Student: What does this starting design look like against its target, a DUF2931 family protein from Flavobacteriales?

Target: MIKHFMKFFVIISIFWQLFSCEKIGTMHDNFPYSVTATSPTEYPTEVHLGFFTDAQNQLICGVPKTGMLQAGWQGDGAKGGQGGSVIPAHIDLTYVAYAEKKFYHLDADLPKEKILEAFRKGYLTQSNEIGEDGKKMMVPAHYDILTVGMAPGGMVVIWLSGNKSRVEICRLQAKETFVDKDKFMPNPDPNETQEEFFALGFKIAIPDSIKAEIEQKGIPFKLWDDYRIRYKYRFVVNAYDDKDKVTGVHNLQYSGEEDFITEISDAEKYREQGIPYNVTVEFTKYFVNIIFDDRETLSVFEELQKKHPGKPIDIVLKPTFMYKEIKVSVKCEQEEIPLTKYKVKSIAGG

Starting 88-residue minibinder: MTKKRFIKDAVYSLEELLEKGFNFASALAVVLGGQDGSELLSFDEDEFVDEFEEKVIELKDEYGITEDDLEFMRDFIHDYFDYLRARR

Predicted structure:
């Protein structure tokens, strides 16, 4: 009798959990989410097994196992078919880092209060409804994607993702482990050795230019943590017409965080944020999409902050005549350093 | 990926969770729910169920998987396909 009740309870609970994710928009503590996985584009990793559990060690959902992760540190990967709605308390994750020819295992508690607060707070996103000012209205939304980033060195980051918004929840450290290639591969070749498996994986996964960089300088293990360093900065336009101002910023940062600002009063504020990666800056009648170089930008920001500790930074956009080009520099106090490795992807408007 | 590779990957993940001591129903739900739902829907439902069960049966004696577990599994997979189609 007790055995039948427990089996019946488990079946109903699992069935109910799968279909309870259809309830969206409650403000209490039921926030449906999908899970995605990602890695640095040039240093791909791959999930062997990953899952989340609650505070009672009950399974919630898995980390998607979708092959080699190539979505990029600042992107989301393919979603699993079913996520969760219970706030996760723990992650168990095993993955391969092809550049190192190593597997990593993570067994860690999650900051569940921080996760709950981030779900409750949500963010503002753009709707299709046009407001009285002629702009698309910003409306409240809740994050609905839990993204797991896996980098070389056992470096793992978890973000909450939404539409043009992404916030870091935590940084976790995995430990090197052993996974037999025959347990990892669905159709293992009995004649392939572990070393041959790794050699082939490295050959396929790592671009030739990155192989050469690794040979000369090694794997940049600190890079992804360097991306997480926060600086107090904003974007400004330097034009002789004082009415030409930054009116909006969509900032996808190297850290994987992402913000979308649509109000002039918010765009004028300094923010504690990681260095910019892919940024769209809106002026009065123009917008500009700029790709920043990570090494140059890290170097310049670090130099300015060493010289001017605690002082805010302006990223200065200097349009040329007729807005044919945009020159970019970084200013802190009286010191201004021009950038040379950025790429202006587009200038539009008029 | 092919249906064959999809099933082998899922069954390997299921086996790993069973080895960690999770019960069959919970492990099954997590493994299938963690897969790409669009990719799962690309497969023929009845063929998928039959082929998935064939692979799970290979684990039956080692992990004590019962006939009741297999019946639950078949029903669960069919219900999950219906769930995914309703959300598409």
């Amino acid at each position: 009798m007790i055995k039948h009740f427990m089996k019946f309870f488990v079946i109903i609970s699992i069935f109910w959990q799968l279909f309870s994710c259809e309830k969206i928009g409650t403000m209490h503590d039921n926030f449906p989410y999908s899970v995605t996985a990602t890695s640095p584009t040039e240093y791909p990793t791959e999930v062997h097994l990953g899952f989340f559990t609650d505070a009672q060690n009950q399974l919630i959902c898995g980390v998607p196992k979708t092959g080699m992760l190539q979505a990029g540190w600042q992107g989301d990967g393919a979603k699993g078919g079913q996520g969760g709605s219970v706030i996760p308390a723990h992650i168990d994750l095993t993955y391969v880092a092809y550049a190192e020819k190593k597997f990593y295992h993570l067994d860690a508690d999650l900051p569940k209060e921080k996760i709950l607060e981030a779900f409750r707070k949500g963010y503002l996103t753009q709707s299709n409804e046009i407001g009285e000012d002629g702009k698309k209205m910003m409306v409240p939304a809740h994050y609905d994607i839990l993204t797991v980033g896996m980098a070389p060195g056992g470096m793992v980051v978890i973000w909450l993702s939404g539409n043009k918004s992404r916030v870091e929840i935590c940084r976790l450290q995995a430990k090197e482990t052993f996974v037999d290639k025959d347990k990892f591969m669905p159709n293992p070749d009995p004649n392939e050795t572990q070393e041959e498996f790794f050699a082939l994986g490295f050959k396929i996964a790592i671009p030739d230019s990155i192989k050469a960089e690794i040979e000369q300088k090694g794997i940049p293990f600190k890079l992804w943590d360097d991306y997480r360093i926060r600086y107090k900065y904003r974007f400004v336009v330097n034009a002789y017409d004082d009415k030409d101002k930054v009116t909006g910023v969509h900032n996808l940062q190297y850290s994987g965080e992402e913000d979308f600002i649509t109000e002039i009063s918010d765009a004028e504020k300094y923010r504690e944020q990681g260095i910019p990666y892919n940024v769209t800056v809106e002026f009065t009648k123009y917008f500009v999409n700029i790709i920043f170089d990570d090494r140059e930008t890290l170097s310049v920001f670090e130099e300015l902050q060493k010289k001017h500790p605690g002082k805010p930074i302006d990223i200065v956009l200097k349009p040329t005549f007729m807005y044919k080009e945009i020159k970019v520099s970084v200013k802190c106090e009286q010191e201004e350093i021009p950038l040379t490795k950025y790429k202006v992807k587009s200038i539009a408007g008029g | 990926m092919t249906k064959k590779r999809f099933i082998k990957d899922a069954v390997y993940s299921l086996e790993e969770l069973l080895e960690k001591g999770f019960n069959f129903a919970s492990a099954l739900a997590v493994v299938l729910g963690g897969q790409d739902g669009s990719e799962l829907l690309s497969f023929d439902e009845d063929e998928f169920v039959d082929e998935f069960e064939e692979k799970v049966i290979e684990l039956k004696d080692e992990y004590g998987i019962t006939e009741d577990d297999l019946e639950f599994m078949r029903d669960f997979i069919h219900d999950y396909f219906d769930y995914l189609r309703a959300r598409r």

Tutor: All structures and outcomes here come from computed models of the complex, not from measurements. On the binder's helix 1, Lys8 and Asp9 rest against target Pro186, Glu16 against Leu49, and Leu17 and Lys20 against Phe51. The binder's loop residue Phe22 and helix 2 residue Val30 cover a hydrophobic patch of target Phe51, Leu59 and Cys61. Binder Gly33, Gln35 and Tyr80 hydrogen-bond to the backbone of target Gly81.

Student: What happens in the first round, with Glu15 to Lys and Phe72 to Tyr?

Tutor: The pair is predicted to be harmless but no real gain, so the starting design remains the parent, our running best. Neither position, on helices 1 and 5 respectively, touches the target steadily before or after, which may be why a reversed charge and an added hydroxyl matter little.

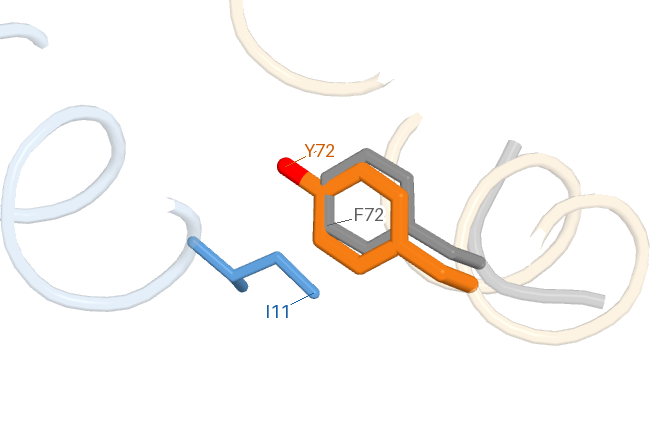
Binder Phe72 to Tyr near target Ile11, with the old side chain gray, the new one orange and the target blue. Here and below, any dashes link polar atoms that lie close in one sampled model; only those that persist from model to model count as bonds in the text.

Student: And Leu17 to Met, Val30 to Ile and Tyr80 to Phe?

Tutor: Predicted binding is far weaker, and the parent stays. The variant has no reliable placement on the target. Reshaping the side chains against target Phe51, Leu59 and Cys61 may spoil the fit, and phenylalanine lacks the hydroxyl that bonded to target Gly81, but the blame cannot be divided.

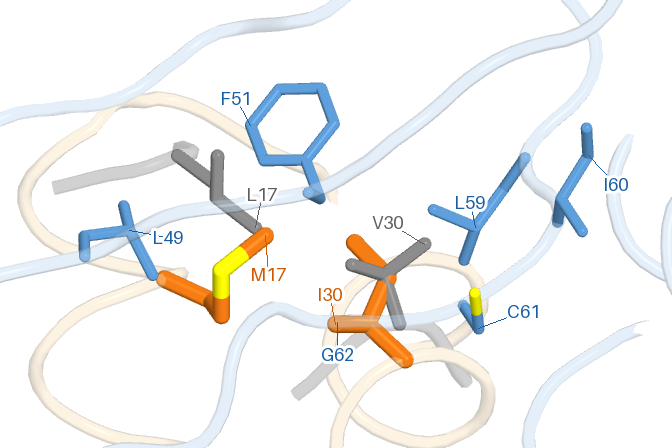
Binder Val30 to Ile and Leu17 to Met, with target Phe51, Leu59 and Cys61.

Student: What about Asp9 to Ser?

Tutor: The modelled interface improves greatly, making this the new parent. Ser9 keeps the contact with target Pro186 and adds hydrogen bonds to target Lys65 and the Phe184 backbone. A small hydroxyl can donate to a backbone carbonyl, as a carboxylate cannot, which probably suits this spot. The binder also shifts: its Arg5 bonds to the backbone of target Pro186 and lies against Pro188, while its Tyr12 meets target Asp182.

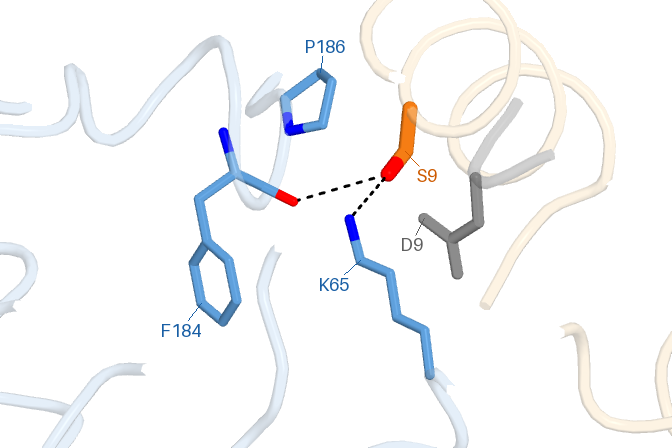
Binder Asp9 to Ser, with target Lys65, Phe184 and Pro186.

Student: How do Lys8 to Tyr and Ala29 to Arg fare?

Tutor: They score below the parent and are dropped. Position 8 still rests on target Pro186, and position 29, on helix 2, still only grazes target Gln82. The cost may lie elsewhere, since binder Glu16 loses a hydrogen bond to target His48, and binder Arg87 one to the Gly81 backbone.

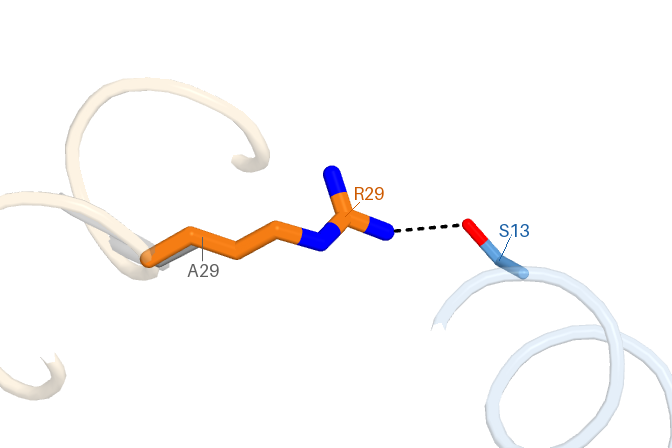
Binder Ala29 to Arg near target Ser13, with the old binder overlaid on the new pose.

Student: And Glu16 to Asn?

Tutor: That mutation is predicted to be very harmful, so Glu16 stays. Asparagine still touches target Leu49 but loses the hydrogen bond to His48, plausibly because it is shorter and uncharged. Binder Arg5 and Tyr12 also slip off target Pro188 and Asp182.

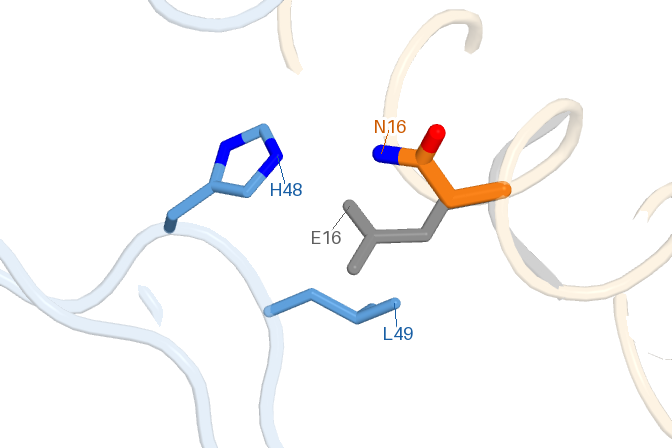
Binder Glu16 to Asn by target His48 and Leu49, with the old binder overlaid on the new pose.

Student: What comes of Ser13 to Asp and Ser26 to Pro?

Tutor: Predicted binding is stronger, and both are carried forward. On helix 1, Ser13 only brushed the target, whereas Asp13 lies against target Leu49 and forms a salt bridge with Lys65. On helix 2, Pro26 touches target Leu59 as serine did. The charge pair is the likelier explanation, though this round does not isolate it.

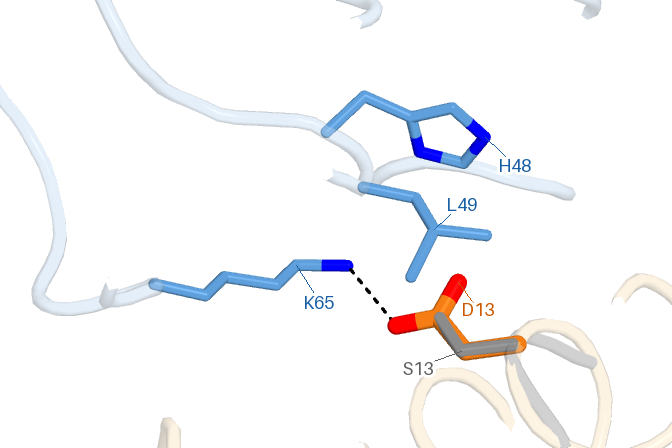
Binder Ser13 to Asp by target His48, Leu49 and Lys65, with the old binder overlaid on the new pose.

Student: How about Lys8 to Pro, Ala29 to Val and Asp79 to Pro?

Tutor: The modelled interface deteriorates sharply, and none is kept. Positions 8 and 29 retain their contacts and 79 loses only a faint touch on target Ile11, but binder Arg5 lets go of target Pro186 and Pro188. Proline lacks a backbone amide hydrogen, so it may distort helices 1 and 5.

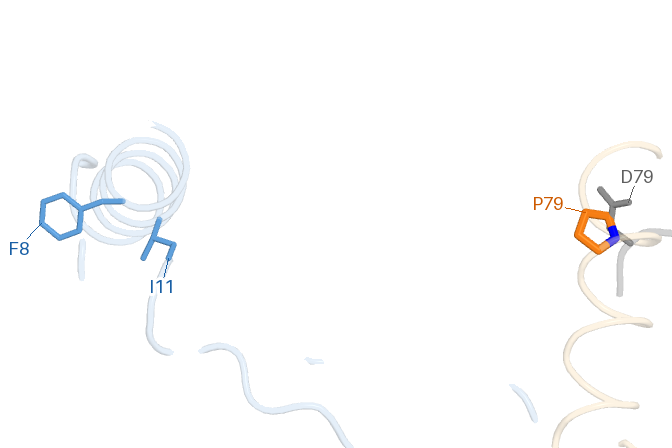
Binder Asp79 to Pro, with target Phe8 and Ile11.

Student: And Gly34 to Ala, Gln35 to Arg and Tyr80 to His?

Tutor: Together they score above the parent and replace it. Ala34 keeps glycine's backbone hydrogen bond with target Lys65, and in the following loop Arg35 lies against that lysine, which glutamine hardly reached. His80 gives up a slight contact with target Gly81. Extra packing may help, but Arg35 brings like charges together and binder Ser9 loses its hydrogen bonds, so the contacts do not fully explain the gain.

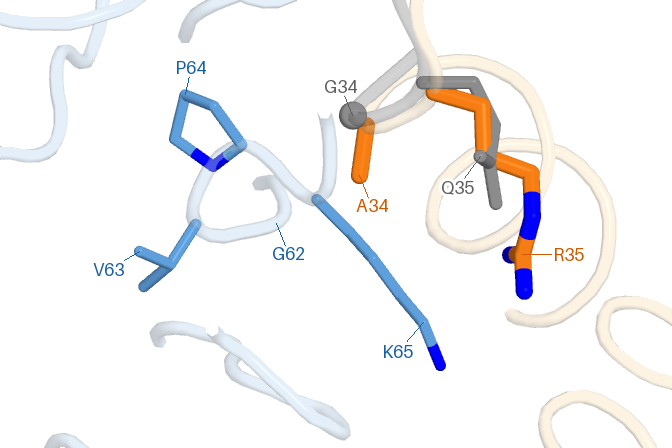
Binder Gly34 to Ala and Gln35 to Arg, with target Gly62, Val63, Pro64 and Lys65.

Student: What do Ala27 to Tyr and Phe76 to Tyr do?

Tutor: They score far below the parent and are discarded. No dependable bound arrangement emerges. Ala27, on helix 2, was just touching target Leu59, and Phe76, on helix 5, had no stable contact. Perhaps a large ring cannot fit at 27, but either mutation could be responsible.

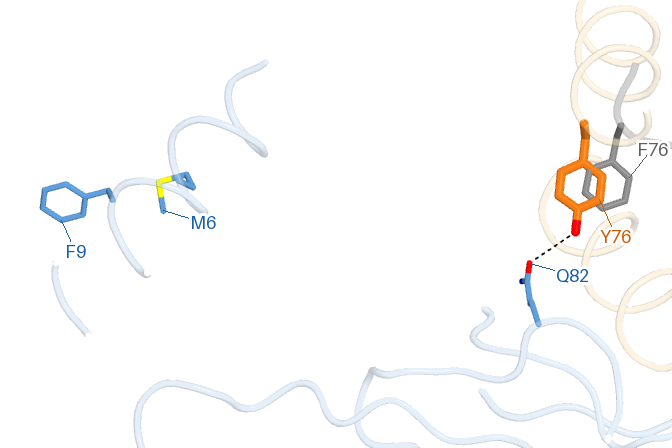
Binder Phe76 to Tyr, with target Met6, Phe9 and Gln82.

Student: And Pro26 to Asp, Gly33 to Gln and Asp36 to Asn?

Tutor: Predicted binding is about the same, so the parent stands. Position 26 still meets target Leu59, and loop position 36 still meets target Thr66. Gln33 loses glycine's backbone bond to target Gly81 and only skims that loop, suggesting the bond is dispensable.

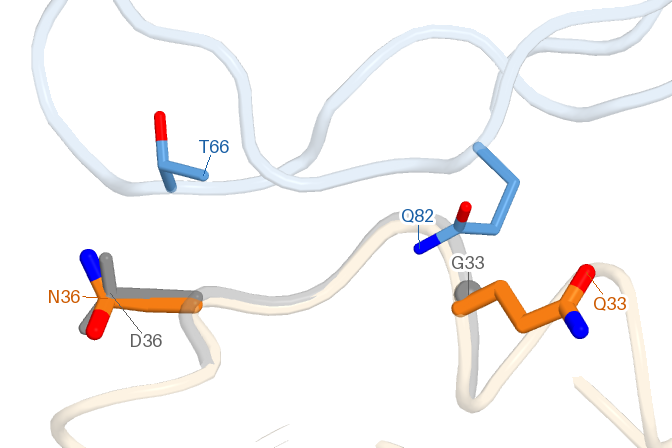
Binder Gly33 to Gln and Asp36 to Asn, with target Thr66 and Gln82.

Student: What about Asp75 to Leu?

Tutor: It is predicted to be harmless, without displacing the parent. The binder shifts, but neither side chain at this helix 5 position holds a target contact, so the added hydrophobic surface apparently goes unused.

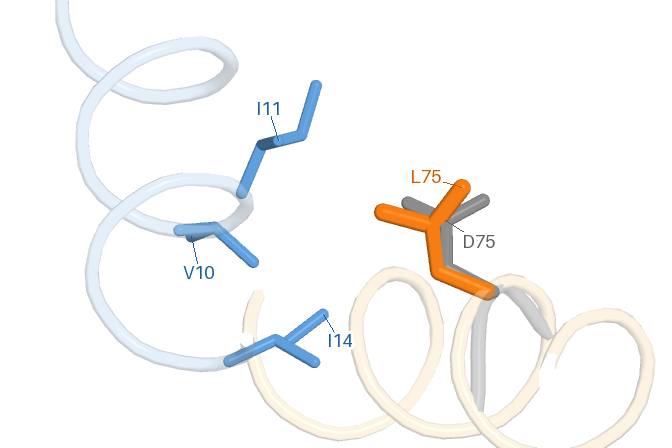
Binder Asp75 to Leu near target Val10, Ile11 and Ile14, with the old binder overlaid on the new pose.

Student: How does the round with Asp13 to Tyr and Asp79 to Tyr go?

Tutor: Predicted binding is weaker, and both aspartates stay. Tyr13 still touches target Leu49 but trades the Lys65 salt bridge for a hydrogen bond to the Gly50 backbone. Tyr79 gains packing against target Phe8 and Phe9. The binder shifts, however, parting its Tyr12 from target Pro186 and its Leu17 from Leu49. The new contacts seem not to repay these losses.

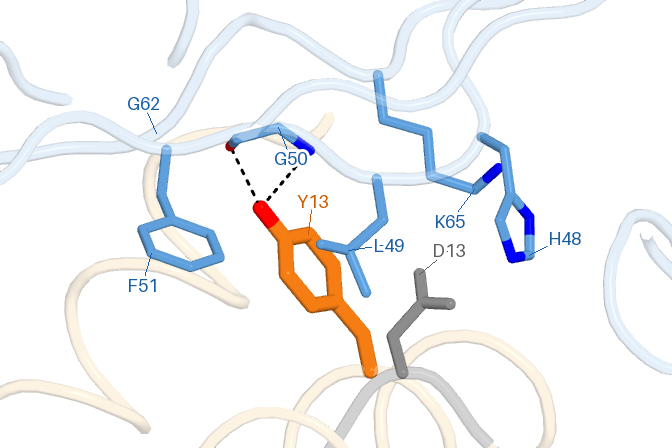
Binder Asp13 to Tyr, with target Leu49, Gly50 and Lys65.

Student: And Glu16 to Leu, Leu17 to Phe and Phe76 to Ser?

Tutor: The modelled interface deteriorates greatly, so the parent is retained. Leu16 touches target Leu49 but cannot hydrogen-bond to His48. Phe17 extends its contacts to target Leu59, and position 76 remains unengaged. The shifted binder gains some contacts, but its Arg5 leaves target Pro186 and Pro188, and its Lys20 loses a salt bridge with target Asp92. As with Asn16, the missing His48 bond may contribute.

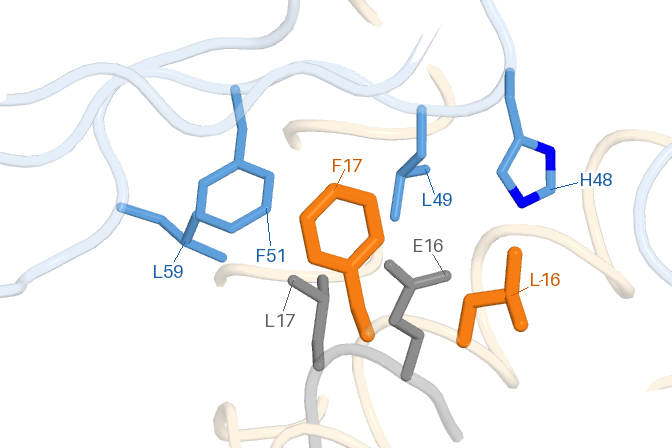
Binder Leu17 to Phe and Glu16 to Leu, with target His48, Leu49, Phe51 and Leu59.

Student: What about Asp13 to Ser, Glu16 to Ile and Ala34 to Gly?

Tutor: The set is predicted to be harmful and is not kept. Ser13 gives up the salt bridge to target Lys65, and Ile16 keeps target Leu49 but loses the His48 bond. Gly34 preserves the backbone bond to Lys65. As the binder shifts, its Tyr12 moves from target Pro186 to His48. The lost polar pairings are a plausible cause.

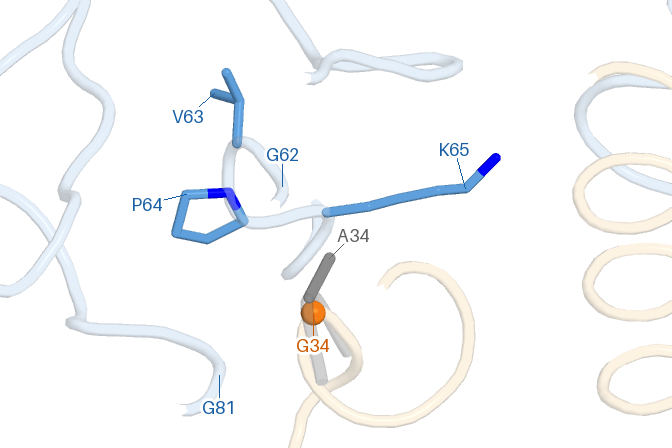
Binder Ala34 to Gly, with target Gly62, Pro64, Lys65 and Gly81.

Student: And Gly33 to Ser, Glu71 to Ile and Asp82 to Thr?

Tutor: They score about level with the parent, which stays. Ser33 exchanges the backbone bond with target Gly81 for contact with Gln82, perhaps an even trade. Binder positions 71 and 82, on helix 5, have no lasting target contact either way.

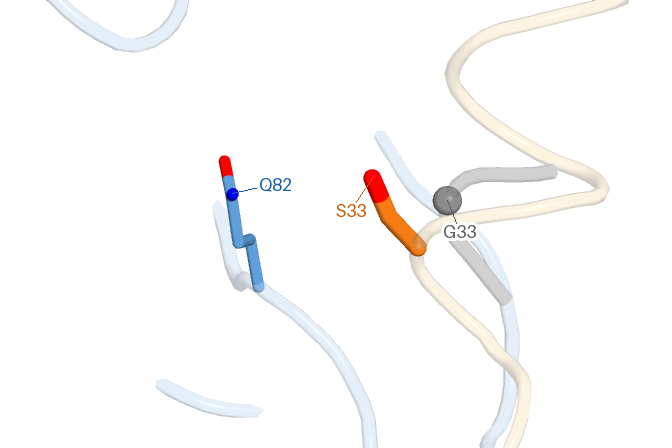
Binder Gly33 to Ser, with target Gln82.

Student: Which design is best overall?

Tutor: The one carrying Ser9, Asp13, Pro26, Ala34, Arg35 and His80, whose predicted binding is far stronger than at the start, with a confidently modelled interface.

Its sequence: MTKKRFIKSAVYDLEELLEKGFNFAPALAVVLGARDGSELLSFDEDEFVDEFEEKVIELKDEYGITEDDLEFMRDFIHDHFDYLRARR

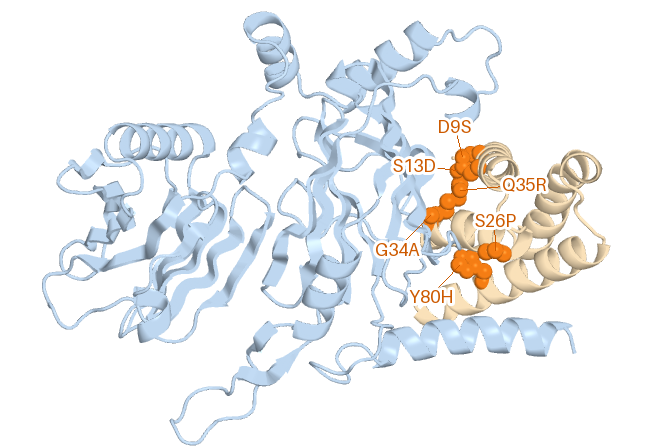
The final complex, with the target pale blue, the binder pale orange and side chains that differ from the start as orange spheres.

Student: So what does this target want from a binder?

Tutor: The predictions favor a helix 1 with well-matched polar side chains. Single mutations support serine over aspartate at 9, beside target Pro186, and glutamate over asparagine at 16, facing target His48. Combined mutations point to aspartate at 13 for target Lys65. The best model also places binder Arg5 on target Pro186 and Pro188, Lys20 by target Asp92, and Ala34 and Arg35 against target Lys65. The binder's nonpolar Leu17, Phe22 and Val30 cover the patch around target Phe51 and Leu59.

The predictions disfavor giving up the His48 bond or the Lys65 salt bridge. Prolines at binder positions 8 and 79 and reshaped or bulkier side chains at 17, 27 and 30 also look risky, though each appears only alongside other mutations. Changes at 15, 71, 75 and 82, which lack steady target contacts, bring no predicted gain.